# Mutating a nanobody against a Vibrio lipoprotein

The target is a lipoprotein from Vibrio, or possibly one domain of it.

Target sequence: MKKIQRSVLALSLLGLIAGCQLTASEPLQPTANQDIIESAKNELDGIEELEVSDEGVITFTQRLRTPGTYWIPARIKELSYDISCVQLSYFIDRGMVVKSAFLGARGRVEYYDMERCMKDTPFQ

Starting nanobody: QVQLVESGGGMVQPGGSLRLSCAASGFPFEIYLMSWVRRAPGKGPEWVSSIDHDSRYTLYADSVKGRFTISRDNAKNTLYLQMNSLKPEDTALYYCAKNIFPFFVDDDDWGQGTQVTVSS

Here is the predicted structure of the unmutated complex.
């Protein structure tokens, strides 16, 4: 690195912040600056389903409303894409990460950043 | 302090066209996904169309696909709906909305609406 750069890469790619990573095999690290994070907190405040972290993660939480129902993977994918890449696209485009938590039977968590939104669009 | 003012409604014959406008103020318009929602007589609100902050994604209800076109001008803080091939079932009060979180109509600021009437 070279090795120093690659092991430093494992550690310092990250001029991107933070987060690391050997564990960087899944690097949905927010890159948004504090002005963007503060804007998200101000504009999304009061929306019950959304929380904005200091680190630049917007968390969307959805619960099953009808007893005896369960989440379907295709519905989770559709909703997580729509909230992340369509509704919150202003913030995604500016380096925030969206975490969508689907609570209840067969629920899961989905993460989107700009790179994943671009890969999942019909125009990729 | 959010203000949404719809205009451009009117009476037209079936097959006609109208262009609705929504002037927005009191919030950073360019941050938000914006939507058109309509309310027909005796019915609850029905989502019509949405557009993301950068006009990259446009979404339409099946009932209006191919006939309606949503657009926005962020420099003018204005949302538009071009309505072509209008049908009697398009008769409704049309509102623009600031926060339809994804297709939920709970937590919105709404304008006063503009009436569209399609009849022969």
């Amino acid at each position: 690195m070279k090795k120093i750069q690659r092991s430093v890469l494992a550690l310092s790619l990250l001029g991107l912040i933070a987060g690391c990573q050997l564990t960087a095999s899944e690097p949905l690290q927010p890159t948004a600056n504090q002005d963007i994070i503060e804007s998200a907190k101000n504009e999304l405040d009061g929306i019950e389903e959304l929380e904005v972290s200091d680190e630049g993660v917007i968390t969307f939480t959805q619960r099953l409303r009808t007893p005896g129902t369960y989440w379907i993977p295709a519905r989770i994918k559709e909703l997580s894409y729509d909230i992340s890449c369509v509704q919150l696209s202003y913030f995604i485009d500016r380096g925030m990460v969206v975490k969508s938590a689907f609570l209840g039977a067969r629920g899961r968590v989905e993460y989107y950043d700009m790179e994943r939104c671009m890969k999942d669009t019909p125009f990729q | 302090q959010v203000q949404l003012v719809e205009s451009g409604g009117g009476m037209v014959q079936p097959g006609g066209s109208l262009r609705l406008s929504c002037a927005a103020s009191g919030f950073p318009f360019e941050i938000y996904l914006m939507s058109w929602v309509r309310r027909a007589p005796g019915k609850g609100p029905e989502w019509v169309s949405s557009i993301d902050h950068d006009s990259r994604y446009t979404l339409y209800a099946d009932s209006v696909k191919g006939r309606f076109t949503i657009s926005r001008d962020n420099a003018k803080n204005t949302l538009y709906l071009q309505m072509n091939s209008l049908k009697p079932e398009d008769t409704a009060l049309y509102y623009c909305a600031k926060n339809i979180f994804p297709f939920f109509v709970d937590d919105d600021d709404w304008g006063q609406g503009t009436q569209v009437t399609v009849s022969s």

The site centres on the target helix from Tyr81 to Arg94, with Glu43, Ile47, Leu50 and Phe60 among its neighbours. Numbering is sequential along each chain. Mutations always belong to the binder, and the residues they touch belong to the target. Every structure and outcome here is predicted, with no input from binding measurements.

Each mutant is compared with the template, the best design so far.

## Arg56→Ile/Asp107→Trp

Arg56 in CDR2 forms a salt bridge with target Asp93, while Asp107 in CDR3 has no lasting contact. The predicted interface becomes much weaker, so the template stays. No reliable binding mode emerges, leaving the cause unresolved.

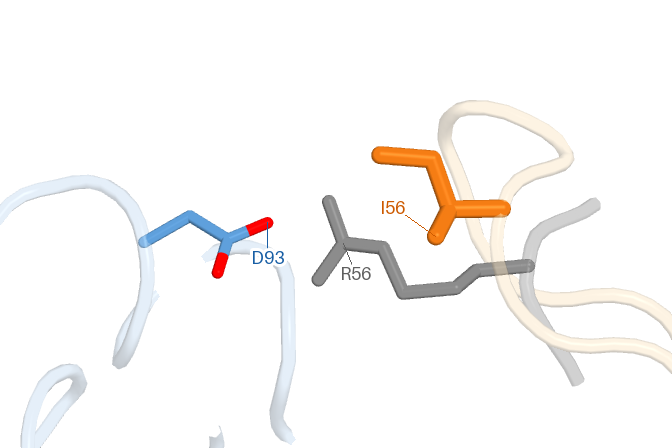
Arg56→Ile near target Asp93, with the old side chain gray, the new one orange and the target blue. Throughout, dashed lines are the polar contacts of just the one model drawn; the discussion ignores those that don't recur across predictions.

## Tyr32→Phe/His53→Tyr

Tyr32 in CDR1 hydrogen-bonds to target Glu43, and His53 in CDR2 to Ser89, Asp93 and the Tyr90 backbone. The computed verdict is beneficial, and this mutant becomes the template.

Phe32 still rests against Glu43. Tyr53 lies along Ser89, Tyr90 and Asp93, hydrogen-bonding to Asp93 and Arg94. Its longer reach may outweigh the lost bonds, though neither mutation is tested alone.

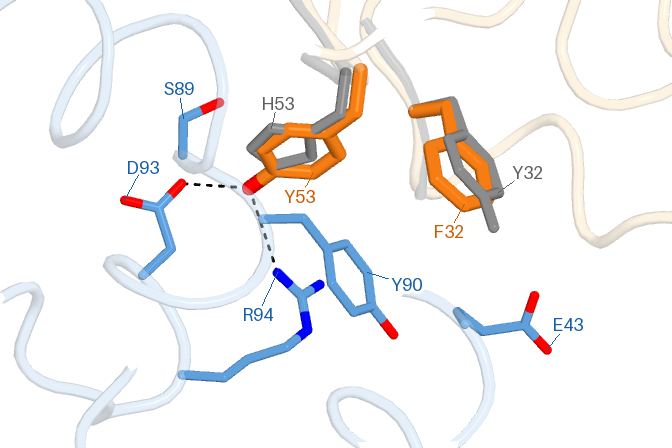
Tyr32→Phe/His53→Tyr with target Glu43, Ser89, Tyr90, Asp93 and Arg94.

## Tyr53→Asn/Phe101→Leu

Tyr53 spans the end of the target helix, and Phe101 in CDR3 touches Ile83 and Gln87. This mutant is expected to bind far less avidly than the template and is dropped.

Leu101 keeps both partners, whereas Asn53 reaches only Ser89 and Tyr90. Losing Asp93 and Arg94 is the likelier cost.

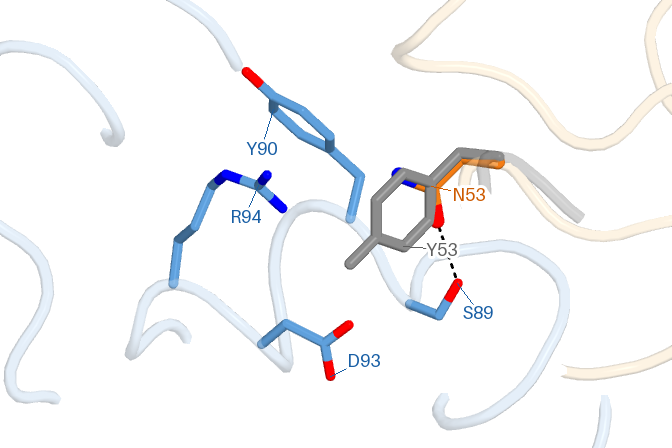
Tyr53→Asn with target Ser89, Tyr90, Asp93 and Arg94.

## Tyr57→Arg/Ile100→Val

Tyr57 in CDR2 leans on target Val86, and Ile100 in CDR3 on Gln87. The modelled interface is about as strong as before, so the template stands.

Arg57 retains Val86 and hydrogen-bonds to Tyr81 and the Cys85 backbone, while the Val100 backbone bonds to Gln87. These polar gains may simply offset lost packing.

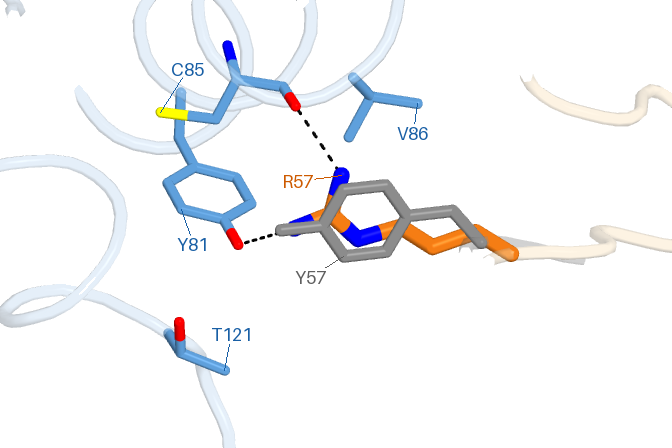
Tyr57→Arg with target Tyr81, Cys85 and Val86.

## Ile31→Val/Ile100→Met

Ile31 in CDR1 contacts target Glu43 and Tyr90, and Ile100 contacts Gln87. The pair is predicted to be beneficial and is carried forward.

Val31 sits against Tyr90 and Phe91. Met100 covers Asp82, Val86 and Gln87, and both its backbone and binder Asn99 hydrogen-bond to Gln87. Flexible methionine plausibly follows the helix better than branched isoleucine, although Val31 may also contribute.

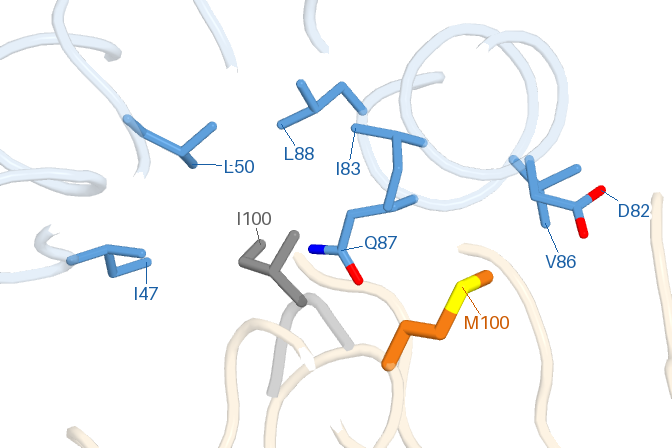
Ile100→Met amid target residues including Asp82, Val86 and Gln87.

## Asp52→Thr/Arg56→Thr

Asp52 in CDR2 only grazes target Val86 and Ser89, while Arg56 pairs with Asp93. Predicted binding is about as avid as the template's, and neither mutation is kept.

Thr52 meets Val86 as binder Tyr57 leaves it, and Thr56 has no stable partner. The salt bridge appears dispensable here, so its loss alone probably cannot explain the first mutant.

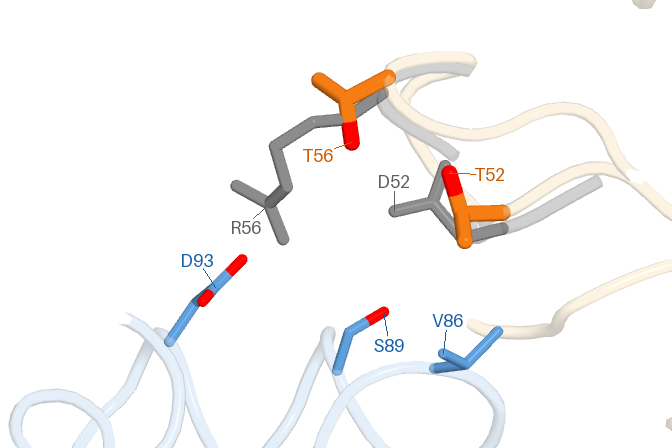
Asp52→Thr/Arg56→Thr with target Val86, Ser89 and Asp93.

## Phe103→Tyr/Phe104→Arg

In CDR3, Phe103 touches target Gln62 and Leu79, while Phe104 covers Ile47, Leu50, Phe60, Ile83 and Gln87. The computed interface becomes weaker, and the template is retained.

Tyr103 keeps only Leu79, and Arg104 abandons the largely hydrophobic patch for a salt bridge with Glu49. An ion pair probably compensates poorly for that nonpolar packing.

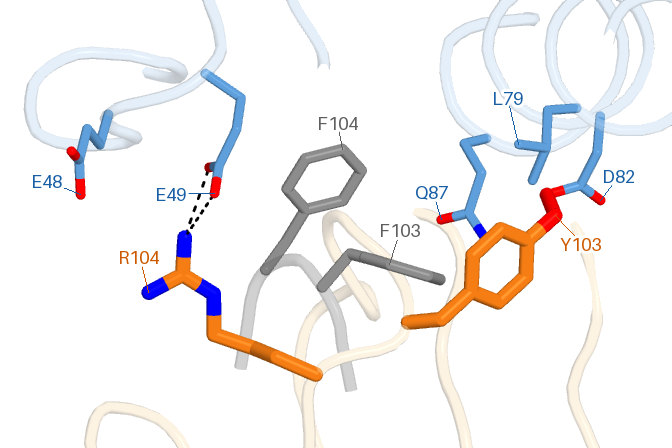
Phe103→Tyr/Phe104→Arg near target Glu49, Leu79 and Gln87, with the old binder overlaid on the new pose.

## Tyr53→Ser/Arg56→Lys

Both original residues engage target Asp93, and Tyr53 also contacts Ser89, Tyr90 and Arg94. The predicted effect is detrimental, so the pair is discarded.

Lys56 preserves the salt bridge, but Ser53 reaches only Ser89 and Tyr90, as asparagine did. This again suggests that position 53 benefits from a large ring.

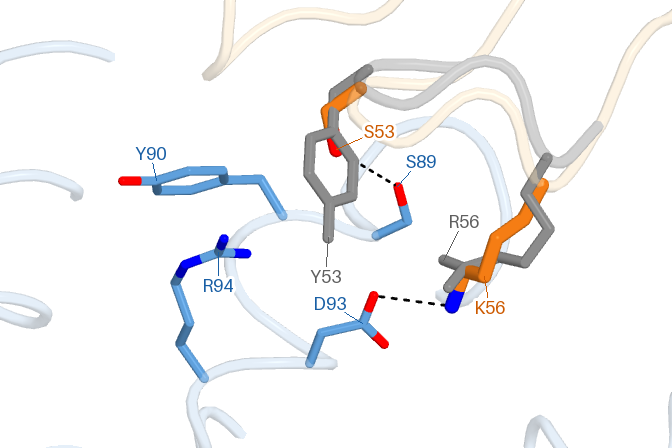
Tyr53→Ser/Arg56→Lys with target Ser89, Tyr90, Asp93 and Arg94.

## Asp52→Asn/Phe103→Leu

Asp52 skims target Val86 and Ser89, and Phe103 lies against Gln62 and Leu79. This mutant is expected to bind more avidly and becomes the template.

Asn52 packs against Val86 and hydrogen-bonds to Ser89. Leu103 settles among Leu50, Phe60, Ile83, Gln87 and Leu88, much of the patch that binder Phe104 covered earlier. A snug aliphatic fit, a neutral amide beside the helix, or both could explain the gain.

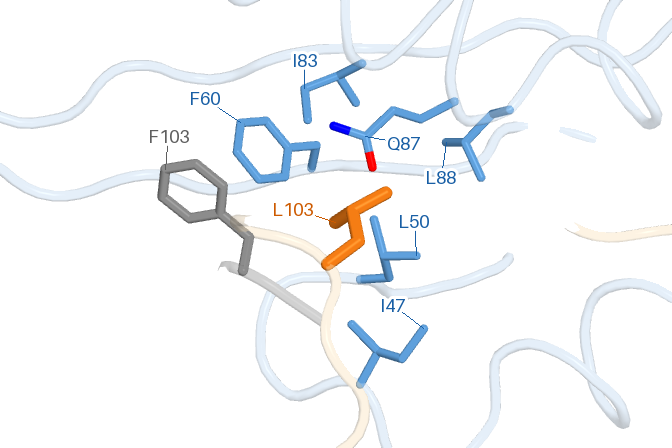
Phe103→Leu near target Leu50, Phe60, Ile83 and Leu88, with the old binder overlaid on the new pose.

## Asn52→His/Tyr57→Trp

Asn52 and Tyr57 both touch target Val86, hydrogen-bonding to Ser89 and Tyr81 respectively. The modelled interface becomes much weaker, and the template stays.

His52 keeps the Ser89 bond, but Trp57 loses Tyr81 and merely brushes Cys85 and Val86. Binder Leu33 and Met100 also lose their packing against Gln87. Two enlarged side chains may hold the nanobody off the helix.

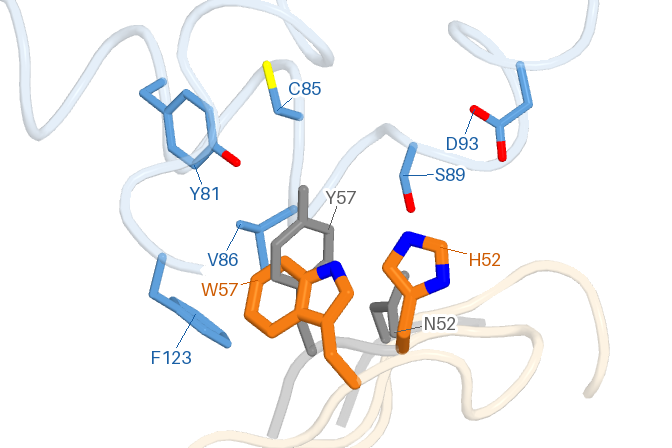
Asn52→His/Tyr57→Trp with target Tyr81, Cys85, Val86 and Ser89.

## Asn52→Phe/Tyr53→Gln

Asn52 hydrogen-bonds to target Ser89, and Tyr53 to Asp93 and Arg94. The computed verdict is strongly detrimental, and the mutant is set aside.

The nanobody sits differently, with Phe52 on Leu79 and Asp82, and Gln53 bonded to Asp82. Extra bulk at 52 combined with the missing ring at 53 probably disrupts the original fit.

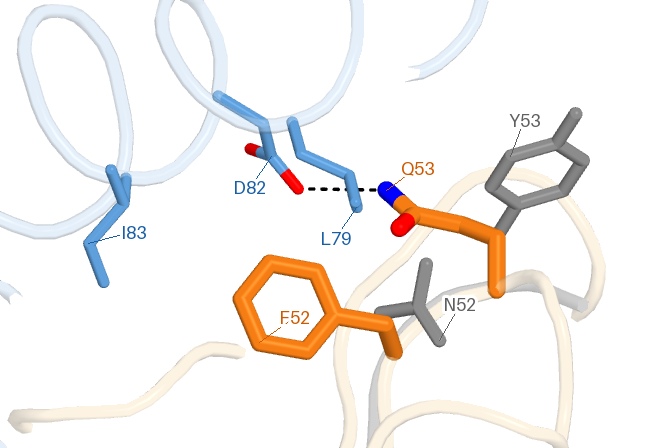
Asn52→Phe/Tyr53→Gln near target Leu79, Asp82 and Ile83, with the old binder overlaid on the new pose.

## Phe101→Asn/Leu103→Arg

Phe101 bonds through its backbone to target Gln87, while Leu103 occupies the hydrophobic patch. Binding is predicted to be less avid, so the template stands.

Asn101 preserves the backbone bond. Arg103 leaves the patch and approaches target Arg75, suggesting both lost packing and charge repulsion.

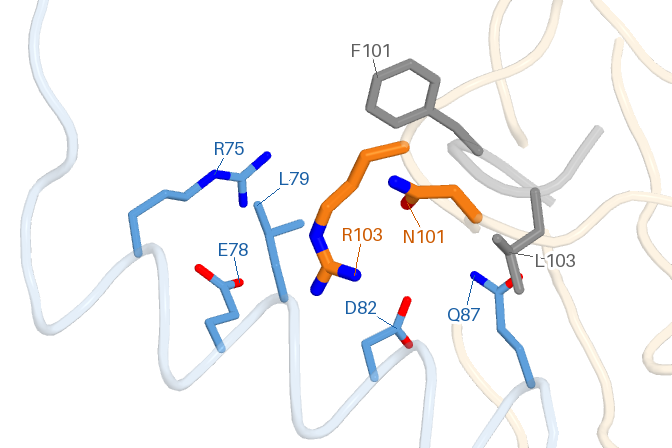
Phe101→Asn/Leu103→Arg near target Arg75 and Gln87, with the old binder overlaid on the new pose.

## Phe32→Pro/Tyr53→Trp

Phe32 touches target Glu43, and Tyr53 engages Ser89, Tyr90, Asp93 and Arg94. The predicted interface is neither clearly stronger nor weaker, and the pair is not adopted.

Pro32 makes no persistent contact, although binder Val31 picks up Glu43. Trp53 keeps tyrosine's partners and the Asp93 hydrogen bond, so another large aromatic seems acceptable.

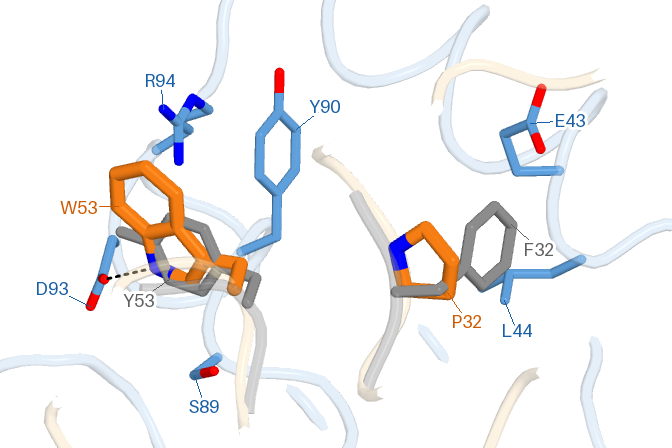
Phe32→Pro/Tyr53→Trp with target Glu43, Ser89, Tyr90, Asp93 and Arg94.

## Pro28→Thr/Val105→Lys

Pro28 in CDR1 rests on target Glu43, and Val105 in CDR3 on Ile47. The modelled effect is inconsequential, leaving the template unchanged.

Thr28 hydrogen-bonds to Glu43, while Lys105 scarcely reaches Glu48. These positions may be tolerant because they lie at the rim, or their effects may cancel.

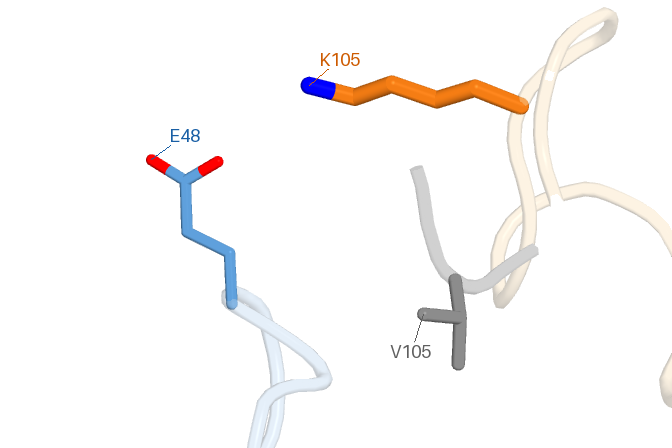
Val105→Lys near target Glu48, with the old binder overlaid on the new pose.

## Asp54→Asn/Leu103→Tyr

Asp54 in CDR2 lies near the like-charged target Asp93, and Leu103 fills the hydrophobic patch. This mutant is expected to bind about as avidly as the template, which is kept.

Asn54 removes the charge conflict. Tyr103 touches Leu79 and Ile83 and hydrogen-bonds to Arg75. These polar improvements may balance its poorer coverage of the patch.

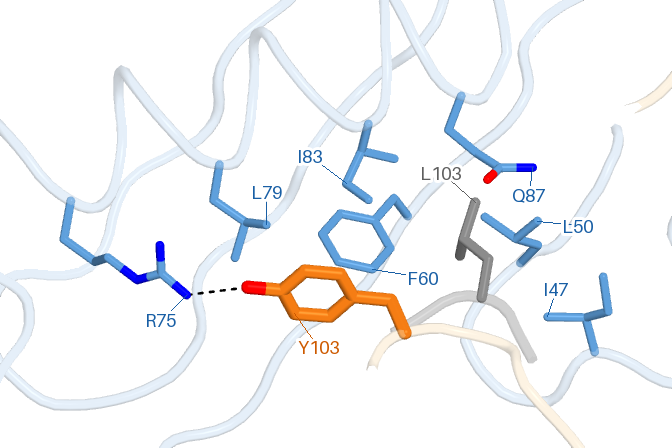
Leu103→Tyr with target Leu50, Phe60, Arg75, Leu79 and Ile83.

## The resulting design and what the target wants

The best design carries Ile31→Val/Tyr32→Phe/Asp52→Asn/His53→Tyr/Ile100→Met/Phe103→Leu. Its interface is confidently modelled and predicted to be far better than the starting one.

Final sequence: QVQLVESGGGMVQPGGSLRLSCAASGFPFEVFLMSWVRRAPGKGPEWVSSINYDSRYTLYADSVKGRFTISRDNAKNTLYLQMNSLKPEDTALYYCAKNMFPLFVDDDDWGQGTQVTVSS

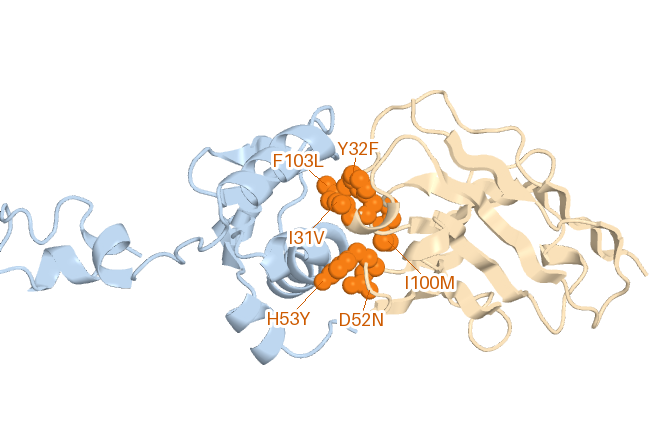
The final complex, with the target pale blue, the binder pale orange and mutated side chains as orange spheres.

The predictions favor a binder that grips two regions. In CDR2, they favor tyrosine or tryptophan at 53 to reach target Asp93 and Arg94, and a compact, neutral residue such as asparagine at 52. Tyrosine at 57, or possibly arginine, engages target Tyr81 and Val86.

In CDR3, they favor methionine at 100, a backbone hydrogen bond to target Gln87, and a nonpolar residue such as leucine at 103 over target Leu50, Phe60, Ile83 and Leu88. Binder Val31 and Leu33 add nonpolar contacts along the helix, while positions 28, 32, 54 and 105 appear more permissive.

The changes to avoid are short side chains at 53, bulky rings at 52, and arginine in place of whichever residue covers the hydrophobic patch. Because every mutant pairs two mutations, each of these preferences remains an inference.